An arginine on an exposed loop stands out at this site, with the starting binder's acidic side chains gathered around it. The target is a ubiquitin-like protease family profile domain-containing protein from Agaricomycetes, possibly just one domain of it.

Target sequence: MSALLSQFTNPKYPIVVVQYKRDDYGVGSEQHLHWALIIITKGNSGPCFQAVDRIYRDRPRKQWSAPYMEVNIESTRKCLGGVQVGTVKHRDLDIVKAMLKGYAPVSKFEAWNCRDYVFEMIELLKPGGYIRRDLAPGRMVGIDDLLPDLRLASRNTQGSLEDGRLRAYIKYYYN

Starting binder, a 63-residue minibinder: MDAVDELIDRLENGESVPSEEVRRVLEVDDLPPIVVLVNPEEGYEYDFFLKGDRYYLVDKKEL

Backbone model:
Amino acid sequence: MSALLSQFTNPKYPIVVVQYKRDDYGVGSEQHLHWALIIITKGNSGPCFQAVDRIYRDRPRKQWSAPYMEVNIESTRKCLGGVQVGTVKHRDLDIVKAMLKGYAPVSKFEAWNCRDYVFEMIELLKPGGYIRRDLAPGRMVGIDDLLPDLRLASRNTQGSLEDGRLRAYIKYYYN
Amino acid sequence: MDAVDELIDRLENGESVPSEEVRRVLEVDDLPPIVVLVNPEEGYEYDFFLKGDRYYLVDKKEL
């Protein structure tokens, strides 16, 4: 295969923070929603990484799990869209997936939650150049860096749901 | 058979379960789109995924 042809076989995939409604939280409460990181590789689908509490049948225990699965973000009406935080080229996809799959969700303080896991994954990806350079340059990403875009995404997604369209709004950033 | 055992059995047999019922059976106020249920006595972990407003079993793993 010529070097020129291989350049066109290495597409870019957006790395997106997506958010999901909770029973008590929706549009306007984005800082309280369930957040996940997804690499969109096909349509609105791709590898999804998130922290969830394990539920133990025998008694309450608090332990985080990071289940891995391929997700279509439009498979449920609970998805309120999201924001692009980075990009990965096809040749690096398996490397980035392995980095994220190997990152254990460890509670670091009492109120640590799924959104903290997302911030940690973003920071894990920064050294490899996968995260937008304008996203919290020189410091750890925090809630205020994403919240304006997440609020826009949730309002637009809810509008689409109310109009009978199952469309998850993603705020994309061009490089 | 208790309600949690019945829930697992229904999901293992390919039946989907309304999210409201899963919350009630598991006695939790709020569930994310993916639920990780652990049964230590049986030695299994079950992953449920929300499609629409119903949960489906998507993985069963040995502990």

That arginine is the target's R57, and the binder's first strand pairs with its loop through backbone hydrogen bonds. Every structure and effect here is computed by comparing predicted interfaces, and none is measured.

## Step 1: Position 37

In the binder's first strand, L37 rests against the target's I55. What happens with L to F at position 37?

Result: Computed binding goes up sharply, and this becomes the current lead. F37 touches both I55 and R57. A flat ring probably covers the isoleucine and the arginine's long side chain better than leucine does.

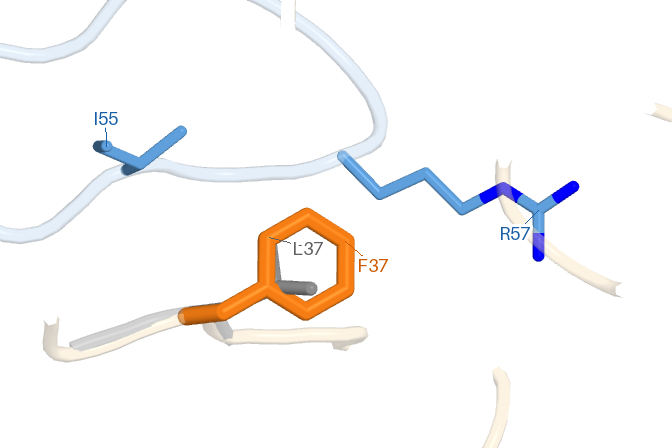
L to F at position 37 beside target I55 and R57, with the old side chain gray, the new one orange and target residues blue. Each close-up shows one of several predicted models, with close polar atoms joined by dashes; the text goes by what most predictions agree on, which may be fewer bonds.

## Step 2: Position 32

The binder's loop residue P32 touches target H34 and V52. What follows from P to N at position 32?

Result: Computed binding holds level, so the lead stays. N32 keeps both partners, although binder P33 leaves target H34. The proline ring seems dispensable here.

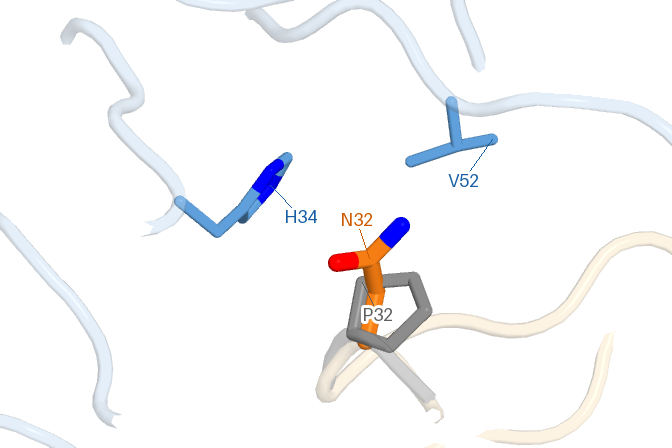
P to N at position 32, with target H34 and V52.

## Step 3: Positions 38 and 39

Binder V38 lies against target R54 and Y56 and hydrogen-bonds through its backbone to I55 and R57, while binder N39 only grazes R57. How do V to I at position 38 and N to D at position 39 fare together?

Result: Computed binding goes up, and both swaps carry forward. I38 keeps valine's contacts, and D39 forms a salt bridge with R57, though binder V36 and E45 lose R54. The new charge pair or fuller packing could be responsible.

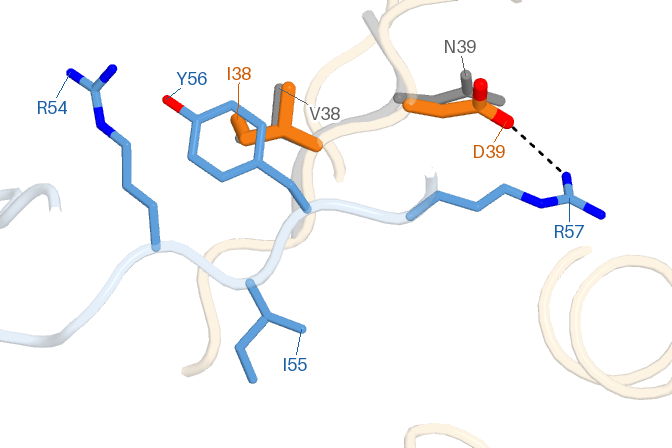
V to I at position 38 and N to D at position 39, with target R54, I55, Y56 and R57.

## Step 4: Positions 30, 37 and 38

Binder D30 forms a salt bridge with target R22 and hydrogen-bonds to D23's backbone. F37 covers target I55 and R57, and I38 meets R54 and Y56. What about D to K at position 30, F to L at position 37 and I to A at position 38?

Result: Down goes computed binding, by a wide margin, and the lead stands. K30 pairs with target D24 instead, while L37 and A38 keep the same neighbors with smaller side chains. Undoing step 1 probably contributes, but the other swaps may also cost.

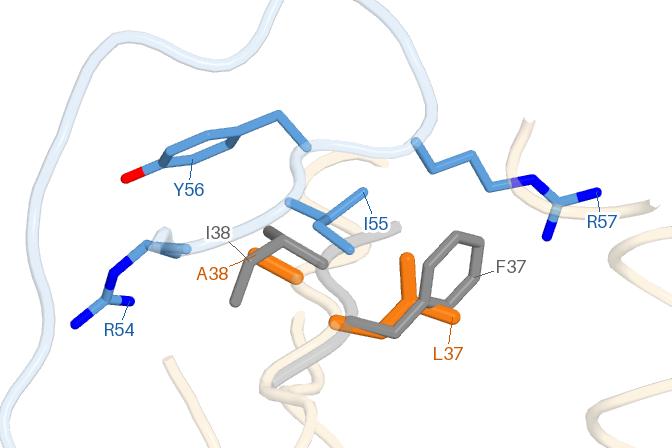
I to A at position 38 and F to L at position 37, with target R54, I55, Y56 and R57.

## Step 5: Position 50

On the binder's second strand, L50 leans on target T76 and K78. What does L to A at position 50 do?

Result: Computed binding goes down, so leucine stays. A50 reaches K78 but not T76, suggesting that a methyl group is too short to fill this space.

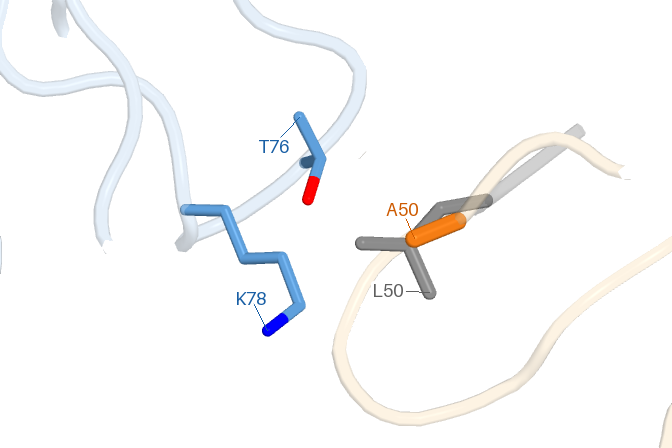
L to A at position 50, with target T76 and K78.

## Step 6: Position 33

The binder's loop residue P33 sits against target Y20 and H34. Where does P to N at position 33 take the design?

Result: The swap sends computed binding up and joins the lead. N33 keeps Y20, leaves H34 and hydrogen-bonds to target Q50. That polar contact may help, as may a less constrained backbone.

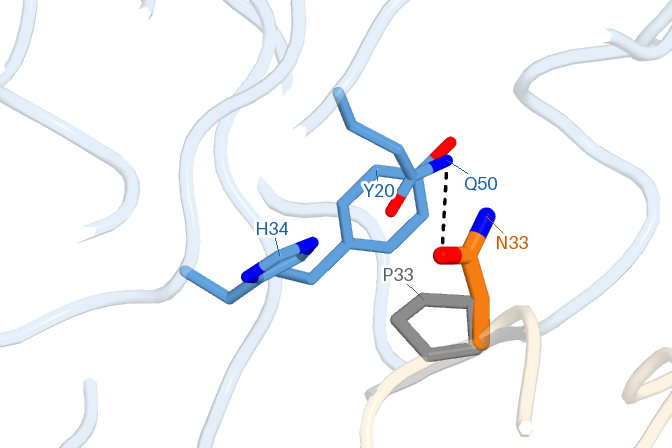
P to N at position 33, with target Y20, H34 and Q50.

## Step 7: Positions 19, 34 and 49

Binder S19 has no lasting target contact, I34 touches target Q50, P67 and M69, and F49 lies on M69 and V71. What comes of S to E at position 19, I to H at position 34 and F to Y at position 49?

Result: Computed binding goes up, and all three enter the lead. E19 forms a salt bridge with target K78, binder H34 keeps P67 and M69, and Y49 keeps M69 and V71. No single swap can claim the gain. Binder N33 loses its bond to Q50, so that bond appears optional.

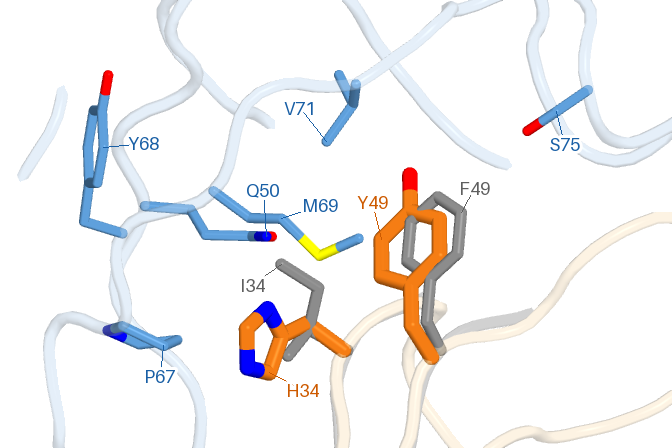
I to H at position 34 and F to Y at position 49, with target Q50, P67, Y68, M69, V71 and S75.

## Step 8: Position 23

Binder R23, in the second helix, initially paired with target D23 but now has no stable partner. Does R to K at position 23 matter?

Result: Computed binding barely moves, and the lead is retained. K23 finds no regular partner either, which probably explains the indifference.

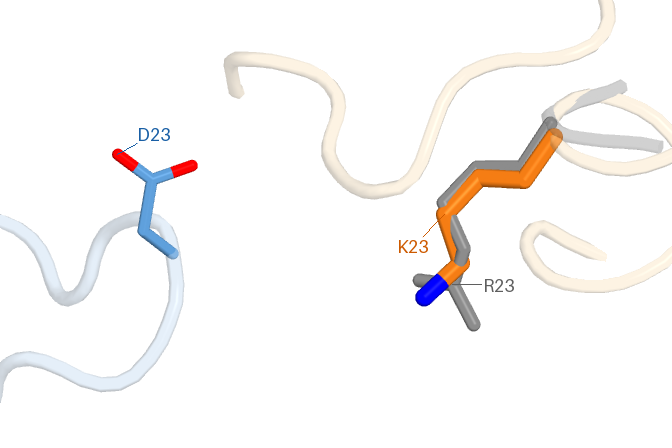
R to K at position 23, with target D23.

## Step 9: Positions 37, 38 and 51

Binder F37 meets target I55 and R57, I38 meets R54 and Y56, and K51 brushes S75. How does the site take F to Y at position 37, I to F at position 38 and K to R at position 51?

Result: Computed binding goes down steeply, and the swaps are dropped. Each new residue keeps its predecessor's partners, so contacts do not explain the fall. A ring at position 38 might crowd the paired backbones.

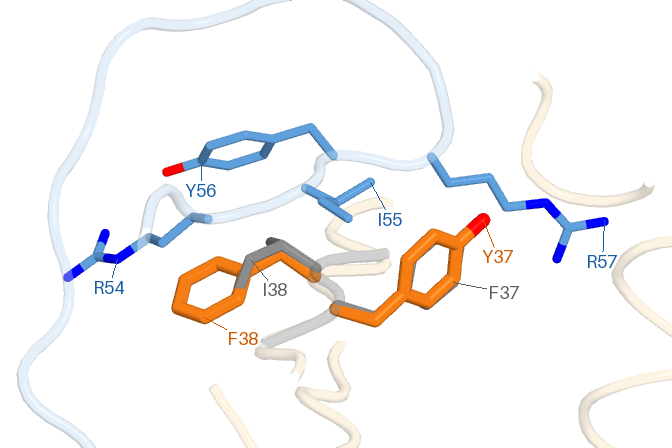
I to F at position 38 and F to Y at position 37, with target R54, I55, Y56 and R57.

## Step 10: Position 30

Binder D30 now rests on target R22, close to the like charge of D23. What changes with D to N at position 30?

Result: Computed binding is about the same, so D30 remains. N30 leaves R22, touches D23 and hydrogen-bonds to its backbone. Relieving repulsion may roughly offset the lost arginine contact.

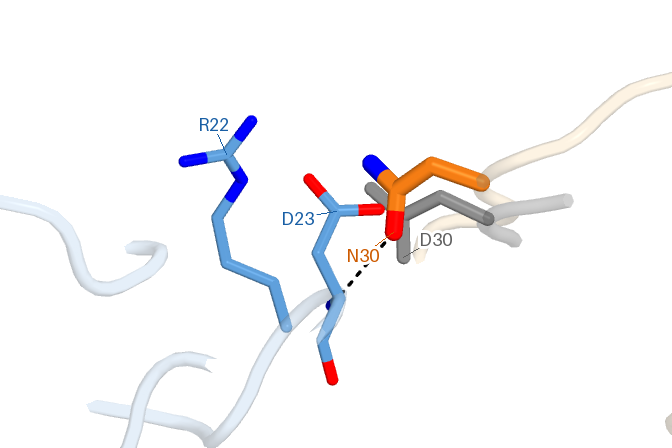
D to N at position 30, with target R22 and D23.

## Step 11: Positions 2 and 49

Binder D2 forms a salt bridge with target R57, and Y49 covers M69 and V71. What happens with D to M at position 2 and Y to K at position 49?

Result: Computed binding goes far down, leaving the lead in place. The model cannot place the binder reliably, so no new contacts can be read. Removing a charge pair and putting a charge on a nonpolar patch are both plausible causes.

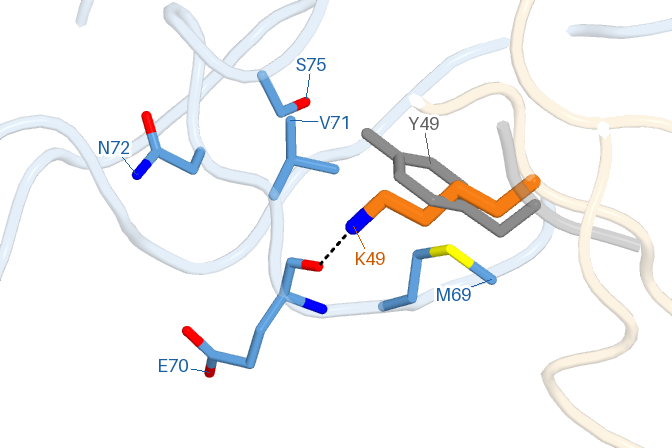
Y to K at position 49, with target M69, E70, V71, N72 and S75.

## Step 12: Positions 31 and 32

Binder L31 makes a backbone hydrogen bond with target K78, and P32 touches V52. What follows from L to A at position 31 and P to I at position 32?

Result: The pair drives computed binding down heavily and is discarded. A31 scarcely reaches K78, while I32 touches target H34 and V52. Asparagine was tolerated at position 32, so losing leucine is a suspect, but branched isoleucine could also distort the loop.

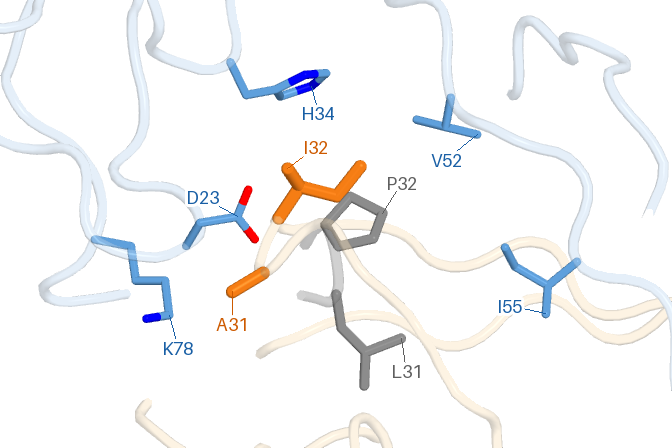
P to I at position 32 and L to A at position 31, with target D23, H34, V52, I55 and K78.

## Step 13: Position 19

Binder E19 holds a salt bridge with target K78. What does E to Y at position 19 bring?

Result: There is little change in computed binding, and E19 stays. Y19 lies against K78 instead. Either packing replaces the charge pair, or this position contributes little.

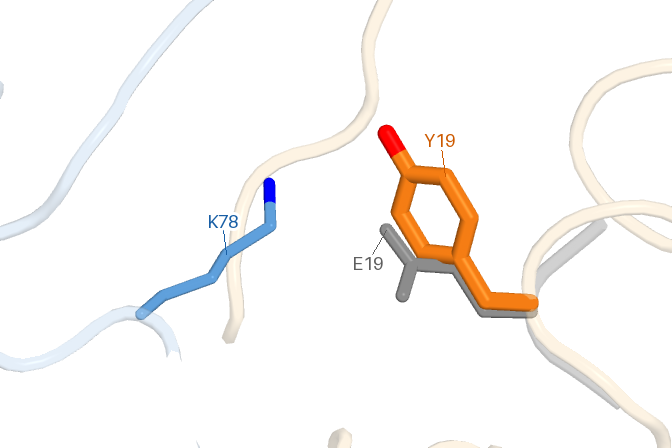
E to Y at position 19, with target K78.

## Step 14: Position 23

Binder R23 still lacks a consistent target contact. What about R to M at position 23, which removes its charge?

Result: Computed binding stays flat, and the lead is unchanged. M23 also remains unengaged, so this charge seems unimportant to the interface.

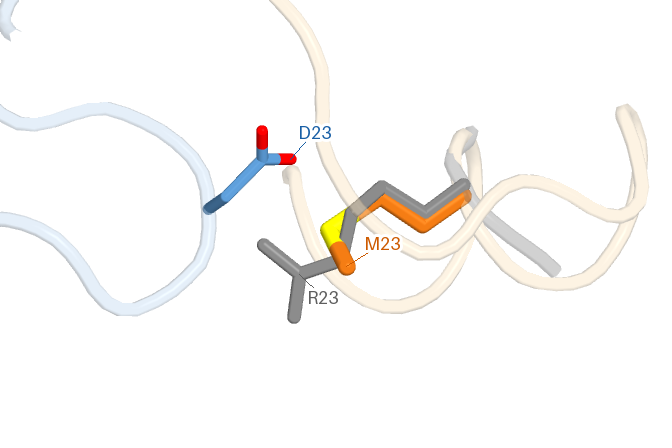
R to M at position 23, with target D23.

## Step 15: Positions 38 and 39

Binder I38 sits against target R54 and Y56, and D39 pairs with R57. How do I to K at position 38 and D to Y at position 39 fare?

Result: Computed binding goes down a long way, and neither swap is kept. K38 puts a positive charge beside R54, while Y39 trades the salt bridge for a hydrogen bond to R57. Both plausibly suit this arginine-rich loop less well.

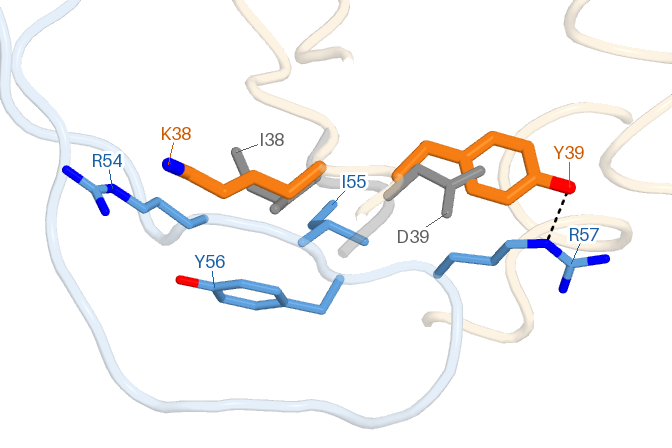
I to K at position 38 and D to Y at position 39, with target R54, I55, Y56 and R57.

## Step 16: Position 37

Binder F37 lies across target I55 and R57. What does F to Y at position 37 do alone?

Result: Computed binding is essentially unchanged, so F37 stays. Y37 keeps both partners, suggesting that the ring matters and the hydroxyl is tolerated. The fall in step 9 therefore probably involves position 38, position 51 or both.

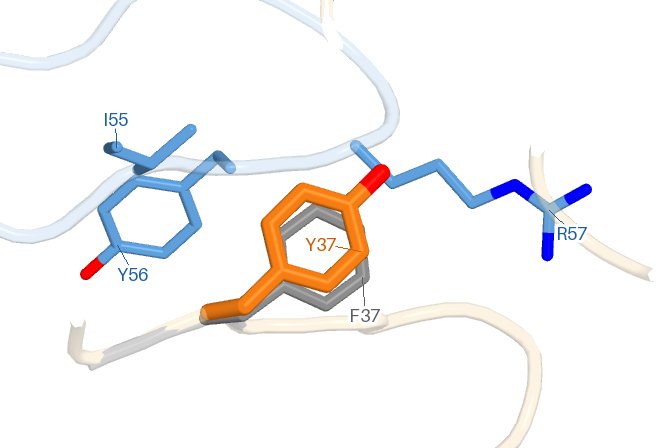
F to Y at position 37, with target I55, Y56 and R57.

## What the target wants

The best design is the lead from step 7, carrying the swaps from steps 1, 3, 6 and 7. Its interface is confidently modelled, and its computed binding is far above the starting binder's.

Final sequence: MDAVDELIDRLENGESVPEEEVRRVLEVDDLPNHVVFIDPEEGYEYDFYLKGDRYYLVDKKEL

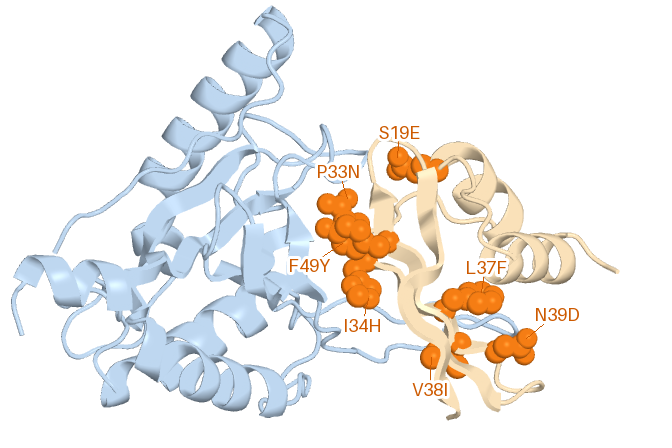
The final complex, with the target pale blue, the binder pale orange and side chains that differ from the start as orange spheres.

The predictions favor a binder strand, positions 36 to 39, paired with the target's R54 to R57 loop. The clearest preference is an aromatic ring at position 37, over I55 and R57. The best model also has isoleucine at 38 and acidic residues at 2, 5 and 39 around R57, though their separate contributions are untested.

Elsewhere, the predictions favor leucine over alanine at binder position 50, near target K78, and asparagine over proline at 33, beside Y20. Histidine at 34 and tyrosine at 49 cover the target's nonpolar P67, M69 and V71 patch. Binder positions 19, 23, 30 and 32 each tolerate some change.

Avoid shortening binder L50, and be wary of alanine, phenylalanine or lysine at 38, lysine at 49, alanine at 31 and removing acids near target R57. Each of those latter changes accompanies a large predicted loss, though always alongside another swap.